# Swapping residues in an antibody Fv against a STAS/SEC14 protein

Our target is a STAS/SEC14 domain-containing protein from Hymenobacteraceae: MIERDLLESQLQLTYRKDLDVLFLRWFKVPDSEGLRQGYMKALELAEEVGGSYWMFDLRSRGKVSEQDETWLLEEYFPMVEERLGQQNYFANLVMPSHYNYIEDSFGFEYLINLGKLTQLAVFTSEQEAVAWLLKSRADR

Our starting Fv, with VH and VL each numbered sequentially: VH: EVQLVQSGAEVKKPGSSVKVSCKASGYTGTFYFIHWVRQAPGQGLEWIGEILPFNDITNYNQKFKDRATLTVDKSTSTAYMELSSLRSEDTAVYYCARNPHPIFGPNAIGIWGQGTLVTVSS VL: DIQMTQSPSSVSASVGDRVTITCKASQGVRDNLAWYQQKPGKSPKLLIYAGNNLHSGVPSRFSDSGSGTDFTLTISSLQPEDFATYFCQQSRRRPFTFGGGTKVEIK

Backbone model:
């Protein structure tokens, strides 16, 4: 197991080798610089371990700015695809109110098709998020 | 910051088609829905549909599904709404508009173009 | 389709007045309700969305309350620039639908 505490990013990175899952857990909202550094450090760890299965615990991160969300969608996730060069699976663990916003705005039927090499899913249960990642690996 | 500029007014005959353009300037990411809404003279607002530029996913108001076509040219940051088989009751101002947040934010219609008057008369 | 019913259809008011506009949805929409301001010859302008989220640049005299099916837009102290038509709109289910509008006029 690899564990990194990124205090400036309010983020704990954990790679569990037994699951082959990279965990990103925020314990409170970071500022924009801390947010982006945390995501870049997660990509560095994913490259180091050859990871394709990611769990994002967003329950305590809070709302991010429009600029940061756009950076994630239009710059960061394409960068992940380019640098890892493989299919990636992103399980997003959110509070129920955040789940409702996503369902009401976009719907879950479009989430899996957001990236060429990226499948993305949203959960309110950590058990279900991790189960989805393990099933996705088993089905490859 | 983001501005939506639409094509100019058009006068059309019944049975023809119109294609309205909507060019975005400023920050124009592909994960924001572009909406089309119309307003007949002296009347309320009617949602025609939406398109997501990233992957061209569209949702149409069923009232328009057989006559409206929404497209985007990402290379020019320009959205298009084409309405075919025009009738006099299609006379309206047609607006393009964008969500103020990307797809993971609240769904709203926040940033509006100036509108395009389409007049259908014989 | 979810029908949105606004009342009143018009209101006459003076600068400084408190103005309330109601909006009723035919089905529950959670907090997926937006309010728009439109002046003659102009595009609609988003005021409030998803409950109490004021859109960027909207003065704090605008607020909303309610949830589910019954919503109220409040202008706490009417200003000269607030004379306009106001629309509600639901974004819970497609097609998105608008209320018929409320015209706020100078008394």

Every structure here is predicted, and every verdict on binding is computed from those structures rather than measured.

## VH N107->L and VL D31->R

Predicted affinity for the target drops after VH N107->L in CDR-H3 and VL D31->R in CDR-L1. Neither this design nor the start can be placed reliably on the target, so contacts cannot tell us why. The start remains our reference, the best design so far.

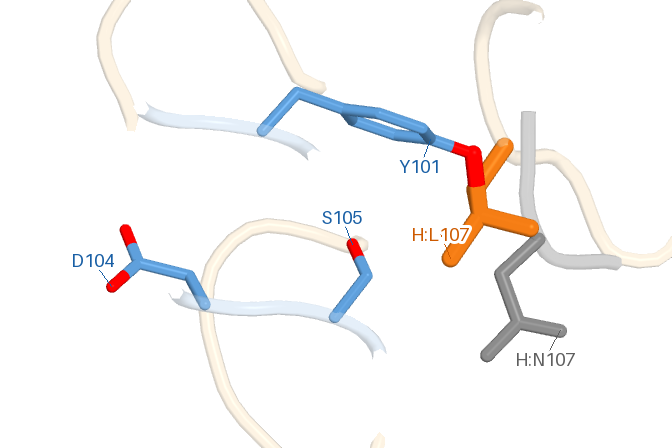
VH N107->L near target Y101, D104 and S105, with the old side chain gray, the new one orange and target residues blue. Dashes in these pictures mark polar contacts in a single prediction; the description keeps to bonds found in a majority of the models.

## VH P102->V and VH F104->Y

Introducing VH P102->V and VH F104->Y into CDR-H3 decreases predicted affinity. We remove a backbone constraint and add a hydroxyl, but the binding geometry is too uncertain to interpret either change. We keep neither.

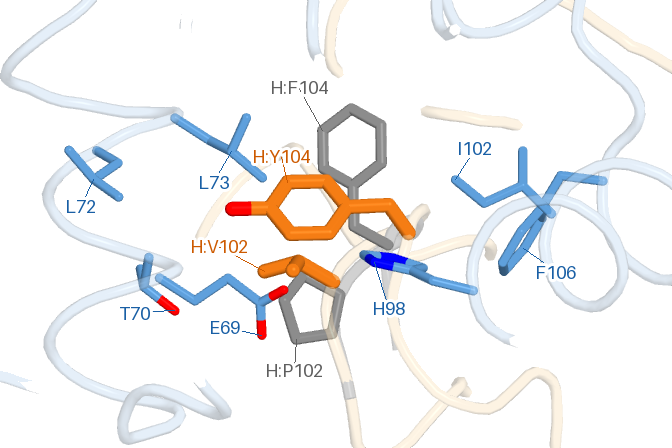
VH P102->V and VH F104->Y, with target residues including E69, L73, I102 and F106.

## VL R30->H and VL R94->Y

What VL R30->H and VL R94->Y do to modelled binding is reduce it. CDR-L1 and CDR-L3 each give up a positive charge, which might matter against an acidic target, though without a trustworthy pose that is a guess. The reference stands.

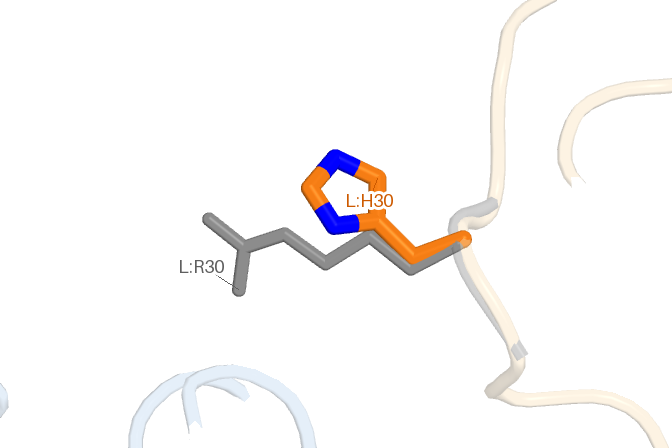
VL R30->H, with the old binder overlaid on the new pose and no target residue near enough to draw.

## VH P100->K and VH I109->L

For VH P100->K with VH I109->L, both in CDR-H3, the predicted change in binding is an increase. We now have a pose to read, yet it explains little: the lysine only grazes target E66, and the leucine makes no consistent contact. Perhaps the loop settles differently, or the charge suits its acidic surroundings. Both swaps enter the reference.

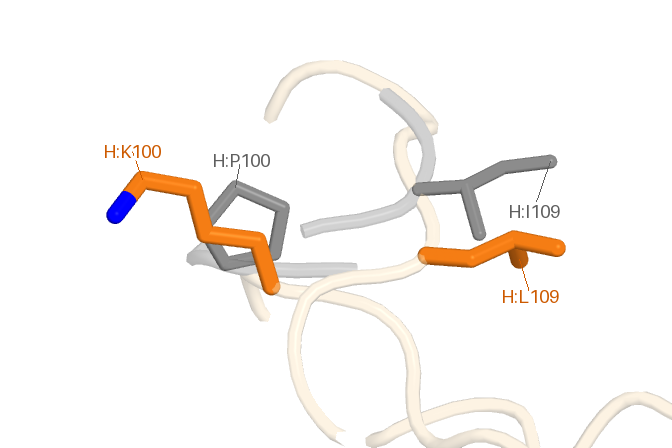
VH P100->K and VH I109->L, with no target residue close enough to show.

## VH H101->G

Against the target, VH H101->G in CDR-H3 makes for a better predicted binder. Notice that we lose contacts: the histidine rests against target E66 while glycine holds nothing steadily, and VH P106 leaves target Y101.

In return, VH F104 reaches target I102, and VH N107 meets target S105 and hydrogen-bonds to the backbone of target D104. Glycine's flexibility plausibly lets its neighbours seat themselves better. This becomes the reference.

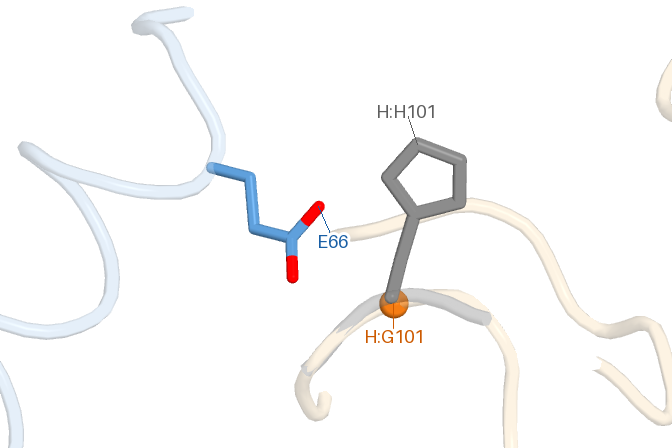
VH H101->G beside target E66.

## VH Y27->S and VH F33->L

Predicted affinity falls sharply after VH Y27->S and VH F33->L, both in CDR-H1. The serine loses the tyrosine's hydrogen bond to target E74, and the leucine lies against target Y110, whereas the phenylalanine meets target F106. VH T30 also loses its backbone bond to target E74. Removing two rings seems to loosen this loop's hold, despite a new salt bridge from VL R30 to target E103. We discard the pair.

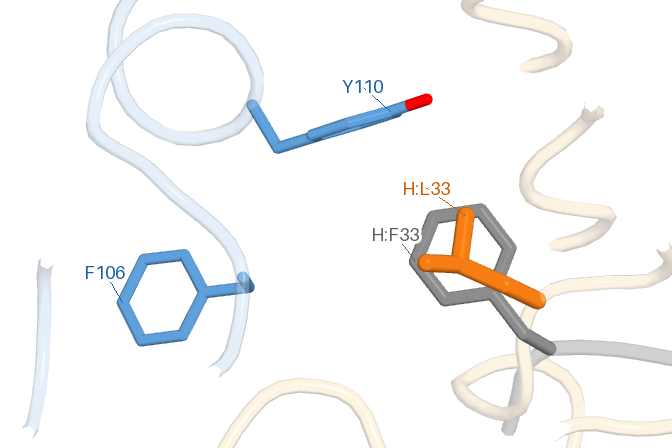
VH F33->L with target F106 and Y110.

## VH F104->Y and VL S91->G

Introducing VH F104->Y in CDR-H3 and VL S91->G in CDR-L3 greatly decreases expected affinity. The phenylalanine nestles among target E69, L73, I102 and L111, with its backbone hydrogen-bonded to E69. The tyrosine trades target L73 for L114, and its backbone bonds to target S105 instead. VH I103 loses target L73 too.

A hydroxyl may be unwelcome in this greasy patch. VL position 91 only brushes target D104 either way, but we cannot rule out an effect of the glycine. Neither swap stays.

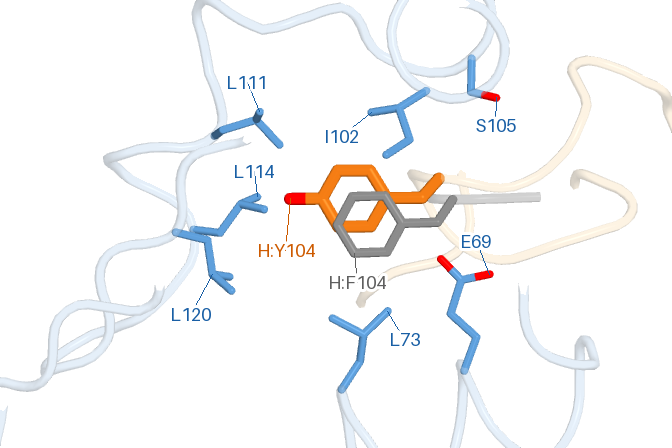
VH F104->Y among target E69, L73, I102, S105, L111 and L114.

## VL R92->K

What VL R92->K in CDR-L3 does to predicted binding is weaken it. Both side chains form a salt bridge with target D104, so the contacts alone don't explain the loss. Arginine's broad, flat guanidinium may fit that carboxylate better than lysine's single amine. We keep the arginine.

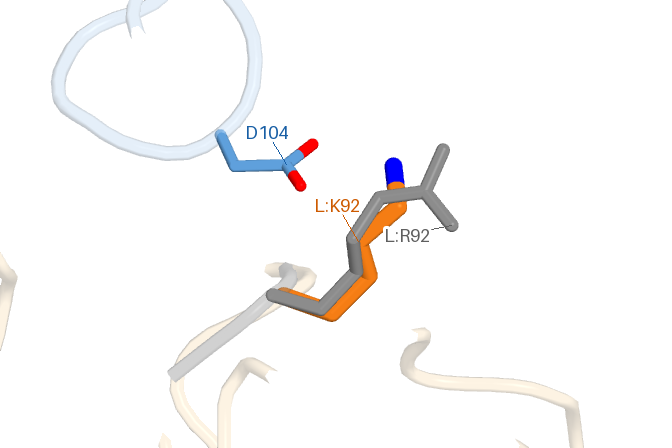
VL R92->K beside target D104.

## VH P102->H and VL N32->Y

For VH P102->H in CDR-H3 with VL N32->Y in CDR-L1, the computed change in binding is a large decrease. Proline touches target E66 and E69, while histidine touches target E69, T70 and L73. Next door, VH I103 loses target L73 and L114, and VH F104 loses its backbone bond to target E69.

The tyrosine preserves the asparagine's hydrogen bond to target D104 and adds contact with target Y101. So we suspect a disturbed CDR-H3, though the swaps come together. The reference is unchanged.

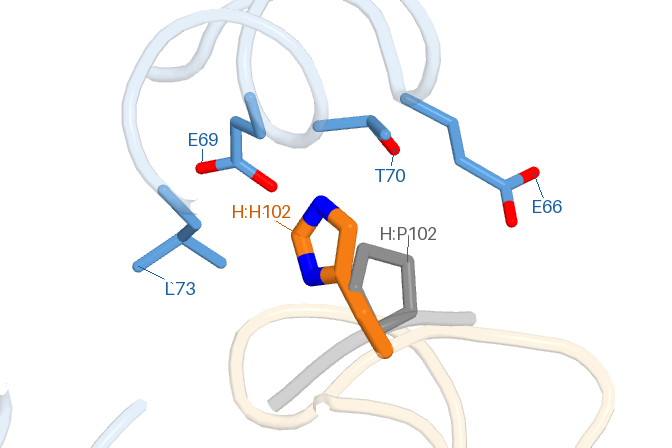
VH P102->H with target E66, E69, T70 and L73.

## VL N32->R

VL N32->R in CDR-L1 makes for a better binder in the prediction. The arginine gives up the hydrogen bond to target D104 but still lies against it, while reaching target Y101 and hydrogen-bonding to target S105. A long, positive side chain probably suits this spot between a ring and an acid.

Elsewhere, VH K100 gains a salt bridge with target E66 and VH F31 a backbone bond to target E74, although VH Y27 and VH N59 lose hydrogen bonds. We carry the swap forward.

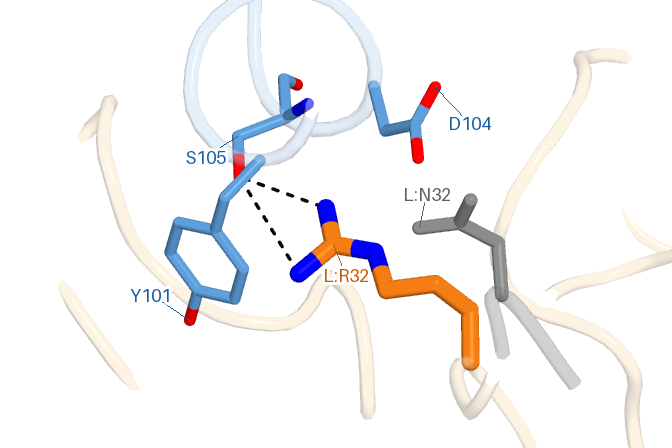
VL N32->R with target Y101, D104 and S105.

## VH F33->W and VH R98->K

Modelled affinity is much reduced after VH F33->W in CDR-H1 and VH R98->K in CDR-H3. Either ring meets target F106, but the shorter lysine loses the arginine's salt bridge to target E66. VH K100 loses its bridge to that glutamate too, and VH Y32 its hydrogen bonds to target E66 and T70. That broken polar network is the likely cost, though neither swap is tested alone. We drop both.

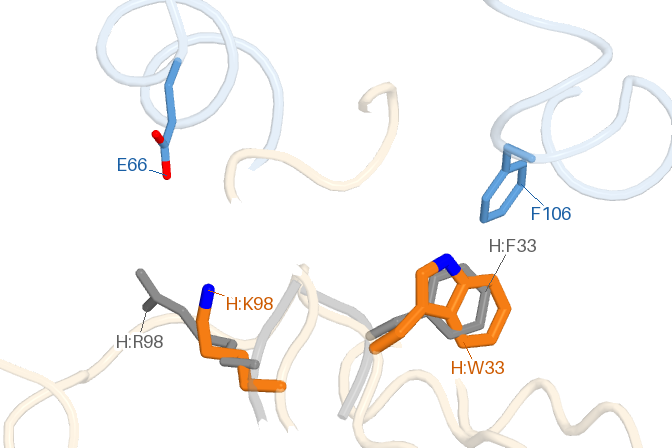
VH F33->W and VH R98->K with target E66 and F106.

## VL R92->N

Introducing VL R92->N into CDR-L3 steeply decreases predicted affinity. Arginine presses against target D104 and pairs with its charge, whereas the short, neutral asparagine hardly reaches it. New hydrogen bonds from VH Y27 and VH N59 do not compensate, which suggests that this salt bridge matters a great deal. The arginine stays.

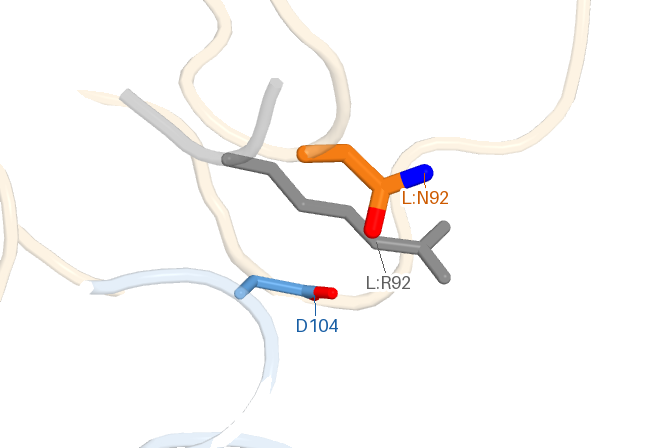
VL R92->N beside target D104.

## VH T30->K and VH I57->E

What VH T30->K in CDR-H1 and VH I57->E in CDR-H2 do to predicted binding is essentially nothing. VH position 30 holds target E74 through its backbone, which lysine can also do. The glutamate stays against target Y110, like the isoleucine, and adds a hydrogen bond, while VH F31 loses its bond to target E74 and its contact with target L114. Gains and losses appear to cancel, and we keep the reference.

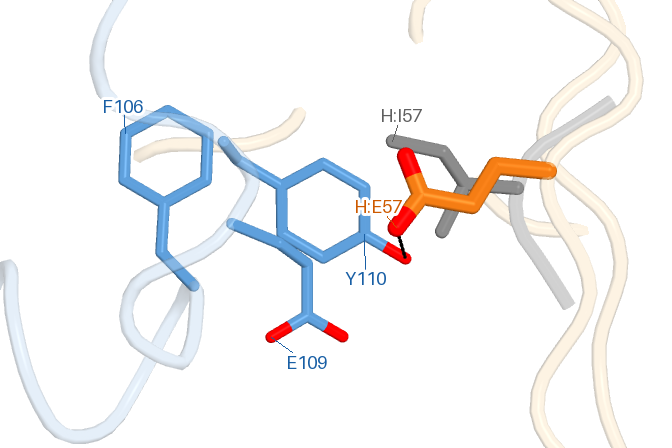
VH I57->E with target F106, E109 and Y110.

## VH Y27->R and VH G105->S

For VH Y27->R in CDR-H1 with VH G105->S in CDR-H3, the expected change in binding is an increase. The serine keeps glycine's backbone bond to target S105 and adds a hydrogen bond to target E69. VH I57 and VH F104 both gain contact with target F106, though VH Y32 and VH N107 each lose a hydrogen bond.

VH position 27 merely goes from skimming target E74 to skimming target E75. The serine offers the more visible explanation, but a positive charge near those acids may help too. Both join the reference.

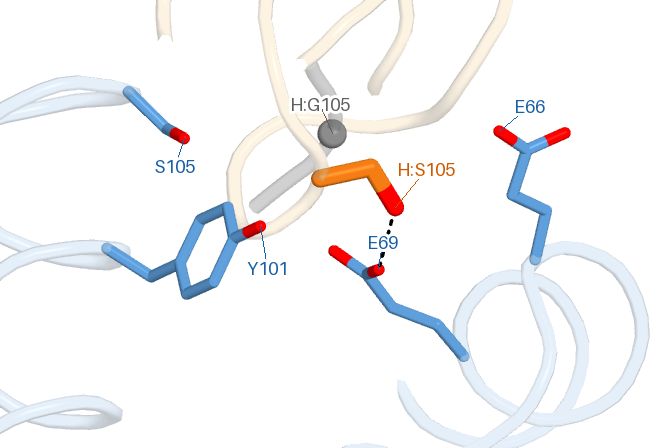
VH G105->S with target E66, E69, Y101 and S105.

## VH F33->W and VL R92->K

Against the target, VH F33->W in CDR-H1 with VL R92->K in CDR-L3 makes for a worse predicted binder. The ring still meets target F106, and the salt bridge to target D104 survives. However, VH I57 loses target F106 and VH I103 loses target L73. Tryptophan may crowd its neighbours, but the lysine alone hurts an earlier reference and could account for this result. We take neither.

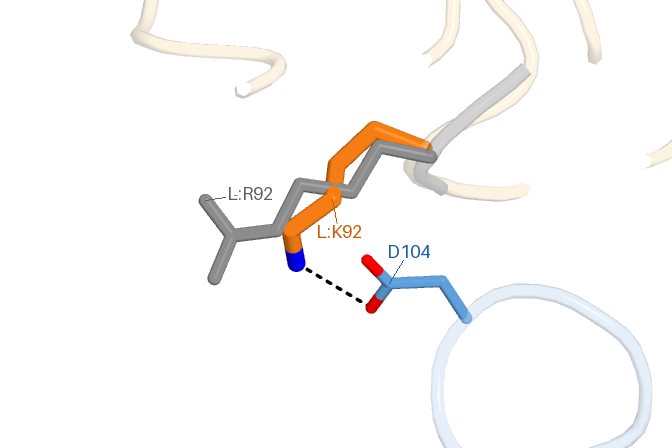
VL R92->K next to target D104.

## The design we end with

Our best design carries VH Y27->R, P100->K, H101->G, G105->S and I109->L, plus VL N32->R. It is predicted to bind far better than the start, and its interface is modelled with confidence.

Here is its sequence: VH: EVQLVQSGAEVKKPGSSVKVSCKASGRTGTFYFIHWVRQAPGQGLEWIGEILPFNDITNYNQKFKDRATLTVDKSTSTAYMELSSLRSEDTAVYYCARNKGPIFSPNALGIWGQGTLVTVSS VL: DIQMTQSPSSVSASVGDRVTITCKASQGVRDRLAWYQQKPGKSPKLLIYAGNNLHSGVPSRFSDSGSGTDFTLTISSLQPEDFATYFCQQSRRRPFTFGGGTKVEIK

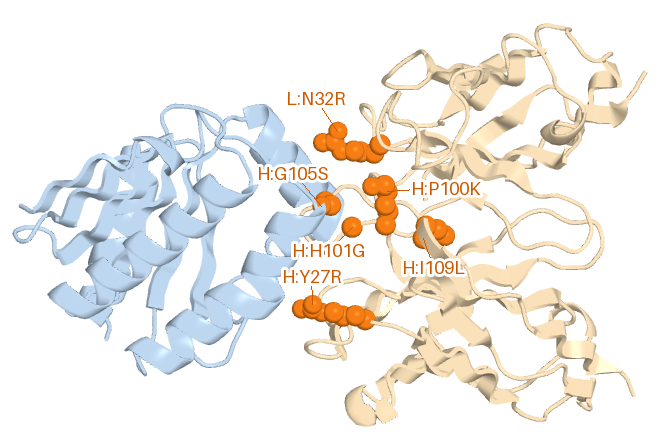
The whole final complex, with the target pale blue, the binder pale orange and the side chains changed from the start as orange spheres.

## What this target wants

First, the predictions favor long, positive side chains facing the target's acids. VL R30, R32 and R92 all end up in salt bridges with target D104, and at VL 92 arginine beats lysine and far outdoes asparagine. Near target E66, the favored designs have VH K100 and keep VH R98.

Second, they favor hydrophobic cover for target L73, I102, F106, L111 and L114. That comes from VH F31, F33, F54 and F104, helped by VH L52, I57 and I103.

Third, they favor a CDR-H3 with glycine at VH 101, proline at VH 102 and a small hydrogen-bonding serine at VH 105, facing target E69.

What should we avoid? The clearest warning is against losing the charge and reach of VL R92. Designs that resize VH F33, add a hydroxyl to VH F104, or replace VH R98 or VH P102 are also predicted to bind worse, though we see each of those swaps only alongside another.